# Notebook: a nanobody against a phage tail protein

## The glutamine at the helix end

The most distinctive feature of this site is a glutamine near the end of a target helix, followed at once by a phenylalanine and then a glycine-serine loop. The target is a phage tail protein, and the binder is a nanobody, a single antibody domain that makes contact mainly through three loops, CDR1 to CDR3. Structures and outcomes alike are computed, not measured: every gain, loss or null result below is an estimate, and whether any of these designs really binds is unknown.

Target sequence: MLTINTNGKVLELKFGLGELNAVDKALGLEIEKINLGEGFEMLVPKLQTANPLALAKIIPALTLNQPGRPKTEDEVLEVLKAVKEQFGSLQAFCDAVLNEMKHHFLTQDLVKDIEVTVPTQTTVQ

Starting binder sequence: QVQLVESGGGLVQPGGSLRLSCVASGFTVSTDVMNWFRQAPGKEREFVAGVYGTDGFAYYADSVKGRFTVSRDDAKNTVYLQMNSLKPEDTGVYYCKRYSLSTGESLWGQGTQVTVSS

In silico complex, binder last:
Amino acid sequence: MLTINTNGKVLELKFGLGELNAVDKALGLEIEKINLGEGFEMLVPKLQTANPLALAKIIPALTLNQPGRPKTEDEVLEVLKAVKEQFGSLQAFCDAVLNEMKHHFLTQDLVKDIEVTVPTQTTVQ
Amino acid sequence: QVQLVESGGGLVQPGGSLRLSCVASGFTVSTDVMNWFRQAPGKEREFVAGVYGTDGFAYYADSVKGRFTVSRDDAKNTVYLQMNSLKPEDTGVYYCKRYSLSTGESLWGQGTQVTVSS
């Protein structure tokens, strides 16, 4: 699982139907209510470019219903600053989110062809 | 006691290599986010590389991609930073940082000096 720390609150990024529906609504009105794969496909491109305006919509959606979830523009900005500090850059955070999506039923097929940094090897015994 | 101890720093010529070690005790490195940061004189700490998750996903700052490799030895509870093709701009104190996925708390090591100079 992937967590972030925001002002002493630990938020888990979740990839359930509720969270992904919130992503679908946040990333555009052109995505139909019936999922034809188009809404989920926008999530991956936005993460690959580490667009901070897109992250401002994605993070609140993936933390839906959690205490400390950012709701205002100022709260979202503070979360983006914290995420950058915790992971070193917004791109590094986005890369971690893309990697986490591999472990979730609803998102794993969206990211199965995305190159994951391979230099980290398996545990040496 | 929860602690991080870095080692492996030193003086090296441009184009040289160093391998840093970060030995953790009191927690398991494979369950947390383990990052390397560095601080040049008169500058703020900057992110270098990190490793996350049970699959050991590695990620890098753009300035070190292709030159540095982060790795993790779970049996030794140790994180490594292999630094190749070193440049004078890589000079600084290198810190290991643990971010706890369960508590959101961060822990810093003491740092190890890396100097790249002819």

Residues are numbered sequentially along each chain, not by an antibody scheme. The glutamine is target Q86. In the starting model, binder N35 (CDR1) hydrogen-bonds to its backbone, and binder Y99 (CDR3) packs against its side and against target N5, on a neighboring strand. Across the site, binder F57 and Y59 (CDR2) lie on target helices, F57 on D95, A96 and N99 and Y59 on F87 and A92. Each mutant below is compared with the baseline, the best design so far.

## CDR3 and CDR1 around Q86

The first mutant carries two changes in CDR3, Y to F at position 99 and E to K at position 105. Summary for the pair: a predicted improvement, and both changes enter the baseline. Y99 packs on target N5 and Q86 and also hydrogen-bonds to the backbone of N5. F99 keeps the packing and gives up that bond, so the hydroxyl does not look essential here. Position 105 has no steady target contact before or after, though its charge flips from negative to positive. The two changes are never tested apart, so the gain cannot be assigned to either one.

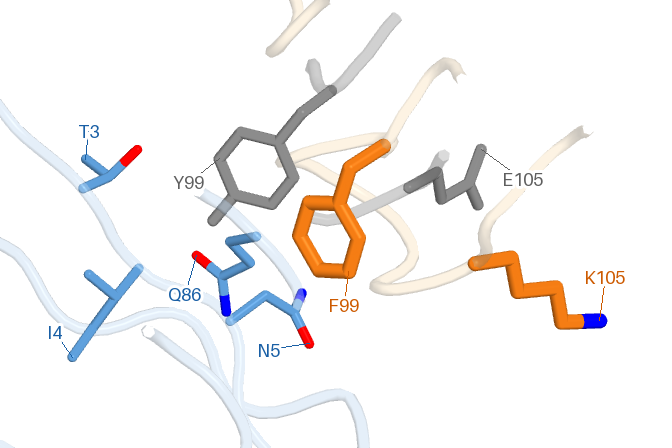
Y to F at position 99 and E to K at position 105, with the old side chains in gray, the new ones in orange and target residues T3, I4, N5 and Q86 in blue. These views use one predicted model apiece and draw its polar contacts as dashes; the text follows the consensus of the predictions, so the two can differ.

The next mutant has V to T at position 33, in CDR1. The change may render the binder far more potent at binding the target than the baseline, by prediction, and it is carried forward. V33 packs on target Q86. T33 still packs there and adds a hydrogen bond to Q86. A likely reason is polarity: valine can only fill space beside a glutamine, while threonine can also bond to it. In the same model, binder L101 in CDR3 comes to rest on target T3 and I4.

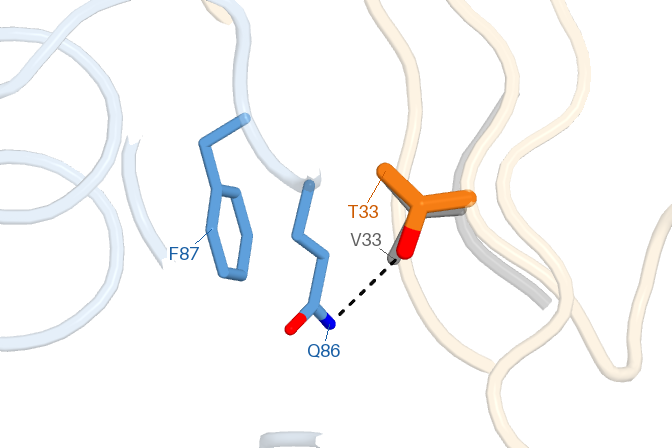
V to T at position 33, shown with target residues Q86 and F87.

## The tip of CDR2

This mutant has G to A at position 56. Predicted binding affinity following the change turns out about the same, and the baseline stays as it is. G56 has only slight contact with target V118 and P119, and A56 has no steady contact at all. With so little at stake in the model, an extra methyl group has little to gain or lose.

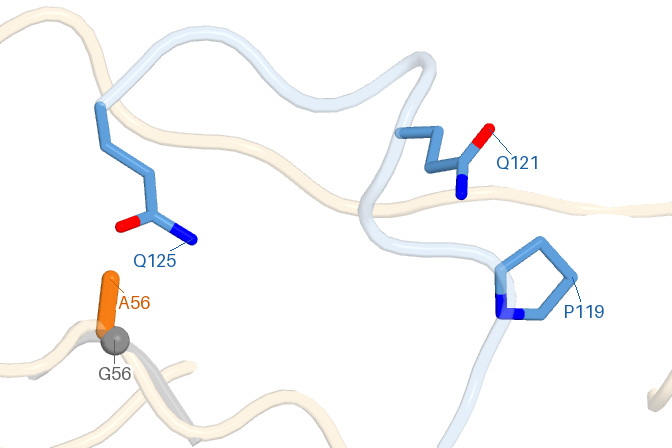
G to A at position 56, shown with target residues P119, Q121 and Q125.

## CDR3 beside the N-terminal strand

Here the change is L to N at position 101. Summary for it: a further predicted improvement, and N101 joins the baseline. L101 packs on target T3 and I4, while its backbone hydrogen-bonds to N5. N101 keeps the backbone bond and trades the greasy packing for a hydrogen bond to Q86. The inference is again one of polarity, since an amide side chain suits a glutamine neighbor better than leucine does. There are side effects too: T33 now also packs on target F87, and F57 loses a contact with target T117.

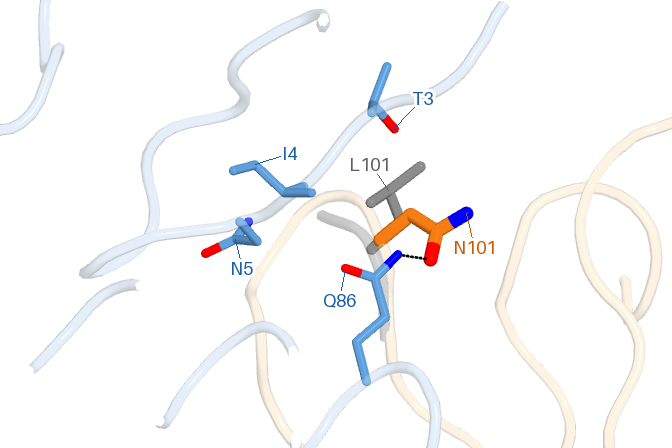
L to N at position 101, shown with target residues T3, I4, N5 and Q86.

## Position 57 on the helix

The baseline's F57, in CDR2, packs on target D95, A96, N99 and V116. One mutant has F to T at position 57. It may render the binder far less potent than the baseline, according to the model, and the change is dropped. T57 touches only N99, which it both packs on and hydrogen-bonds, and the whole binder shifts in its pose. One new polar contact apparently does not replace the broad surface of the aromatic ring.

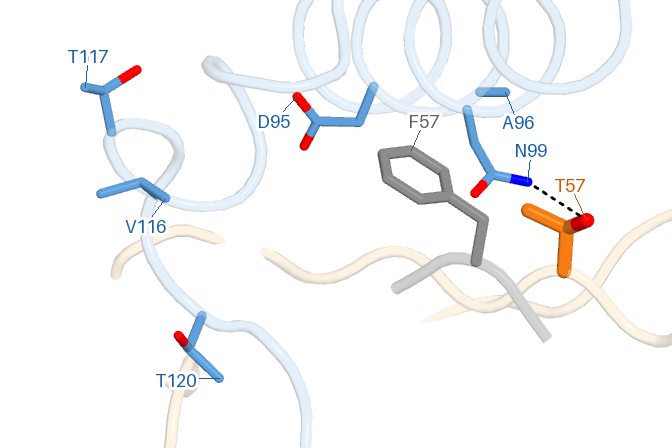
F to T at position 57, shown with target residues D95, A96, N99, V116, T117 and T120.

Another mutant has F to E at the same position. Predicted affinity turns out far lower, and F57 stays. E57 leaves the packing surface and hydrogen-bonds to H103 of the target. Binder Y52, also in CDR2, gains packing on target A96 but loses its hydrogen bonds to the backbone of M1 and T3. The likeliest cause is the same loss of aromatic packing, here to a charged side chain.

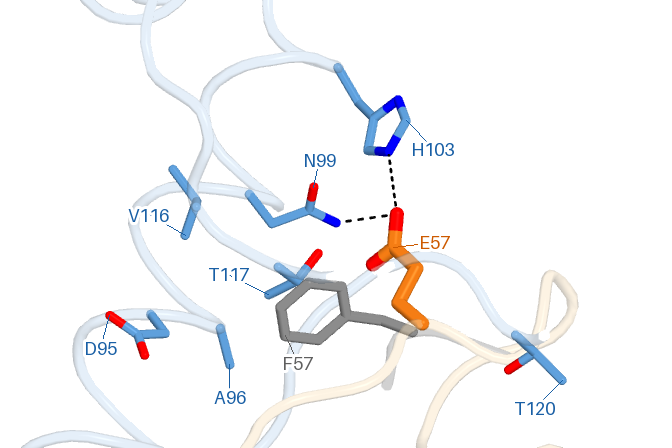
F to E at position 57, shown with target residues including D95, A96, N99, H103 and V116.

## Position 99 between N5 and Q86

Back in CDR3, this mutant has F to E at position 99. Summary for the change: a large predicted setback, and F99 is retained. F99 packs on target N5, E85 and Q86. E99 hydrogen-bonds to N5 and still packs on Q86, but its contact with E85 is gone and the pose shifts. Binder K97 also loses its hydrogen bond to the backbone of E85, while D55 of the binder gains one to target N99. A plausible reason is charge, because the new acid sits near an acidic target residue.

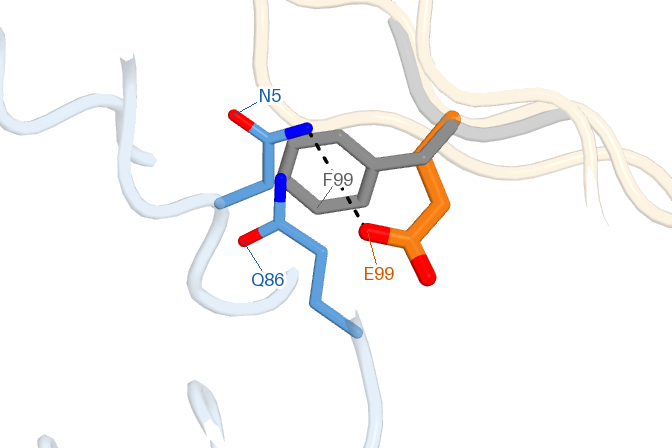
F to E at position 99, with the old binder laid onto the new pose and target residues N5 and Q86 drawn.

## CDR2 against the helices

This mutant has F to L at position 57. It may render the binder less potent than the baseline, a plain predicted loss, and the change is not kept. L57 still packs on target A96 and N99 but no longer reaches D95 or V116. Elsewhere, T33 loses its packing on F87, and Y52 its hydrogen bond to the backbone of M1. Leucine is greasy but smaller than phenylalanine and not aromatic, which fits a partial loss of contact.

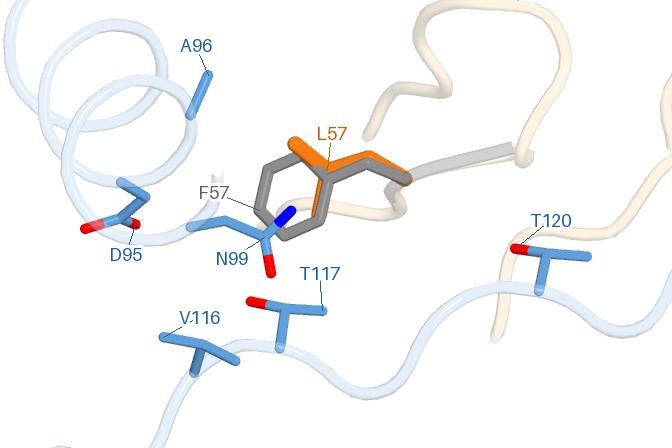
F to L at position 57, shown with target residues D95, A96, N99, V116, T117 and T120.

Next come two CDR2 changes together, F to N at position 57 and Y to W at position 59. Predicted affinity following the pair turns out far lower, and neither is adopted. In the baseline, F57 packs as before and Y59 packs on target F87 and A92. The model gives no reliable placement for the double mutant, so its contacts cannot explain the result. Asparagine does remove the aromatic ring at 57, but the tryptophan is not tested alone, and its share stays unknown.

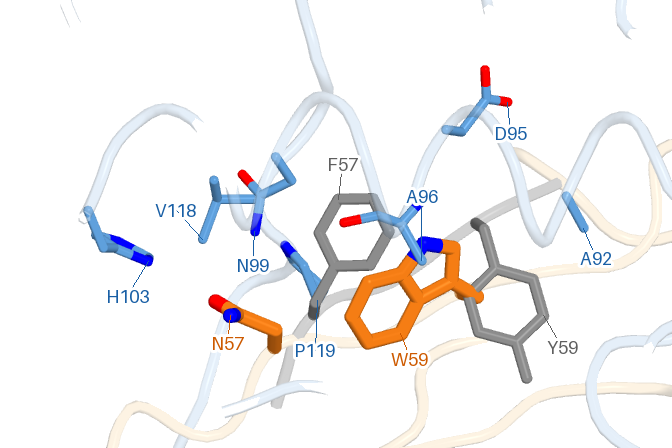
F to N at position 57 and Y to W at position 59, shown with target residues including A92, D95, A96, N99 and H103.

A gentler mutant has Y to F at position 59. Summary for the change: neutral by prediction, and Y59 remains in the baseline. F59 packs on the same target residues, F87 and A92, although T33 loses its packing on F87. The ring seems to do the work here, with the hydroxyl adding little.

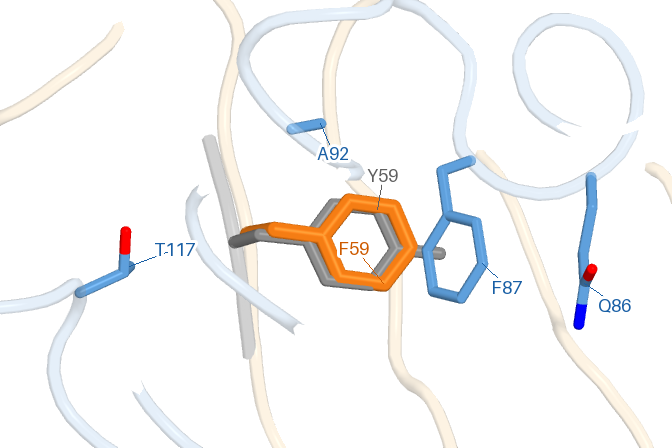
Y to F at position 59, shown with target residues Q86, F87, A92 and T117.

## Positions 33 and 101 together

This mutant has T to I at position 33 and N to L at position 101. The pair may render the binder far less potent than the baseline, in the model's estimate, and both changes are left out. I33 still packs on target Q86 and F87, and L101 keeps its backbone hydrogen bond to N5, but both side-chain hydrogen bonds to Q86 disappear. K97 loses its salt bridge with target E85, F99 its packing on E85, and S102 its backbone hydrogen bond to N5. D55 gains hydrogen bonds to target N99 and H103. The simplest inference is that greasy side chains leave Q86's polar group unsatisfied. N101L alone would restore the previous baseline, already predicted to be weaker, but T33I is never tested by itself.

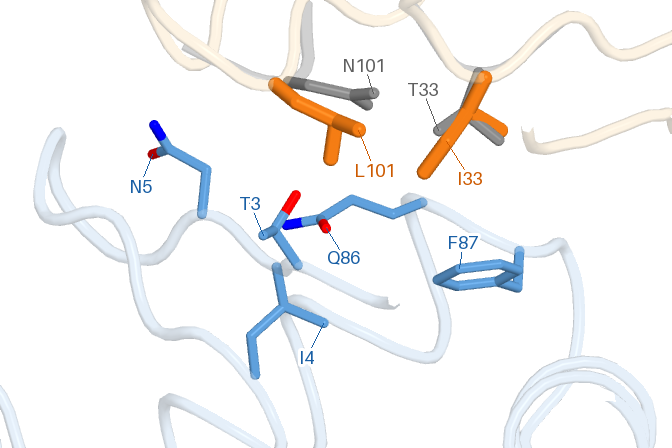
T to I at position 33 and N to L at position 101, shown with target residues T3, I4, N5, Q86 and F87.

## The rims of CDR2 and CDR3

This mutant has T to H at position 54, in CDR2. Predicted affinity turns out about unchanged, and T54 stays. Neither side chain has a steady contact with the target, which fits a null result. F57 picks up packing on target T117, with no visible benefit.

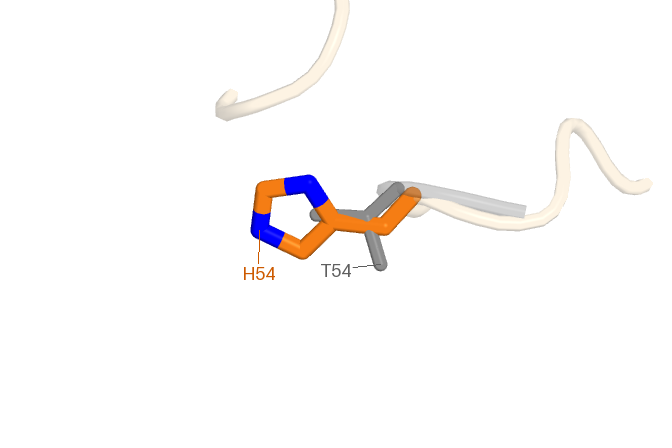
T to H at position 54, where no target residue is close enough to be drawn.

Two changes follow together, G to A at position 56 and F to W at position 99. Summary for the pair: about neutral by prediction, and the baseline is untouched. G56 has only slight contact with target T120, and A56 has none that is steady. W99 packs on N5, E85 and Q86, just as F99 does, so a larger aromatic appears to be tolerated. The model also loses K97's salt bridge with E85 and N101's hydrogen bond to Q86, and the contacts do not show what offsets this.

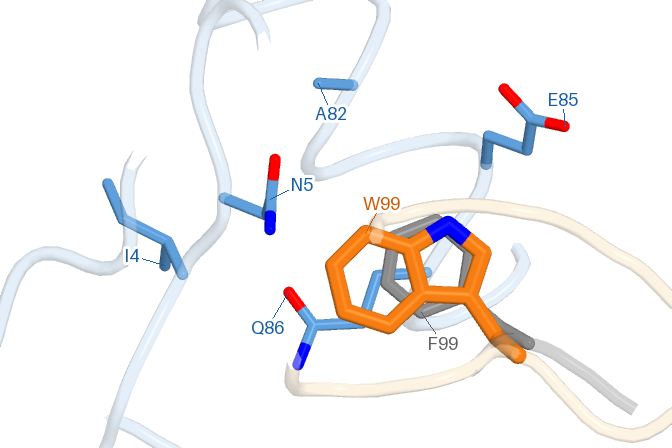
F to W at position 99, from the mutant that also carries G to A at position 56, shown with target residues I4, N5, A82, E85 and Q86.

In CDR3, another mutant has T to S at position 103. It may render the binder about as potent as the baseline, again by prediction, and T103 is kept. Both side chains graze target N5 and G8 and do little more. Serine is a slightly smaller hydroxyl residue, so a small effect is unsurprising.

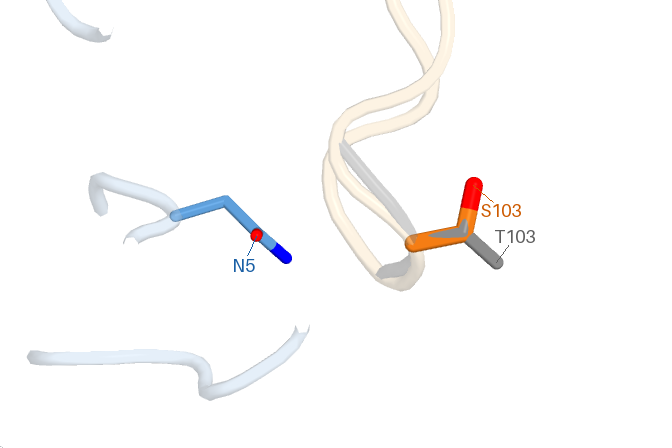
T to S at position 103, shown with target residue N5.

The neighboring position gives a mutant with G to K at position 104. Predicted affinity turns out far lower, and G104 stays. G104 only brushes target N5. The model cannot place the lysine variant reliably, so no contact explains the drop. Size is one possible reason, since a long side chain replaces none at all.

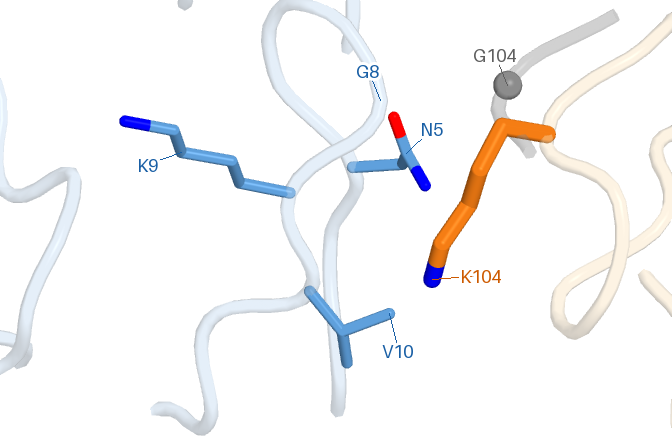
G to K at position 104, with the variant laid onto the earlier design's pose and target residues N5, G8, K9 and V10 drawn.

## What this target wants from a binder

The best design is the baseline set by L to N at position 101. It differs from the start by V33T, Y99F, L101N and E105K, and is predicted to bind far better.

Final binder sequence: QVQLVESGGGLVQPGGSLRLSCVASGFTVSTDTMNWFRQAPGKEREFVAGVYGTDGFAYYADSVKGRFTVSRDDAKNTVYLQMNSLKPEDTGVYYCKRFSNSTGKSLWGQGTQVTVSS

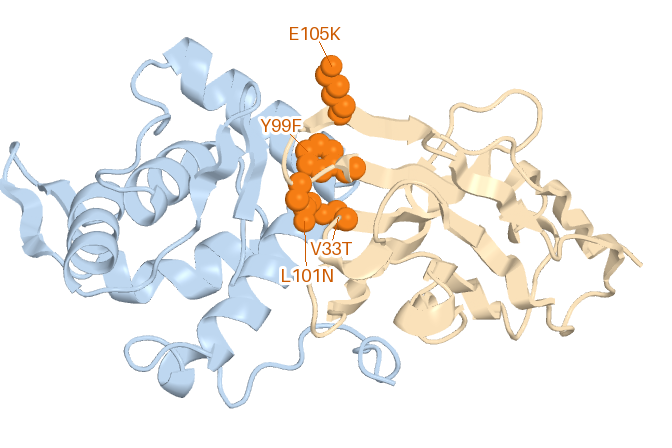
The whole final complex, with the target in pale blue, the binder in pale orange and the side chains that differ from the start as orange spheres.

The predictions favor polar side chains around target Q86. Threonine at binder position 33 and asparagine at 101 each improve on a greasy residue when changed alone, and each hydrogen-bonds to Q86. Restoring greasy residues at both is costly, though how much T33I contributes is unresolved.

They favor phenylalanine at 57, lying across D95, A96, N99 and V116 of the target. Leucine is worse, and threonine and glutamate are far worse; asparagine also fails, but only alongside a second change. At 59 an aromatic ring on F87 and A92 is enough, with or without its hydroxyl, while tryptophan remains an open question.

At 99 the site accepts a flat aromatic against N5, E85 and Q86, and the predictions warn against an acid there. The benefit of phenylalanine over tyrosine is uncertain, because it arrives together with E105K. Nearby, K97 pairs with acidic E85 in the final model, a sensible contact to preserve, though no mutant tests it directly.

Positions 54, 56 and 103 tolerate the small set of changes tried and offer little predicted gain. Glycine at 104 is best left alone, at least in place of lysine. Overall, the predictions favor aromatic surface on the helices, polar partners for Q86, and no added acid beside E85.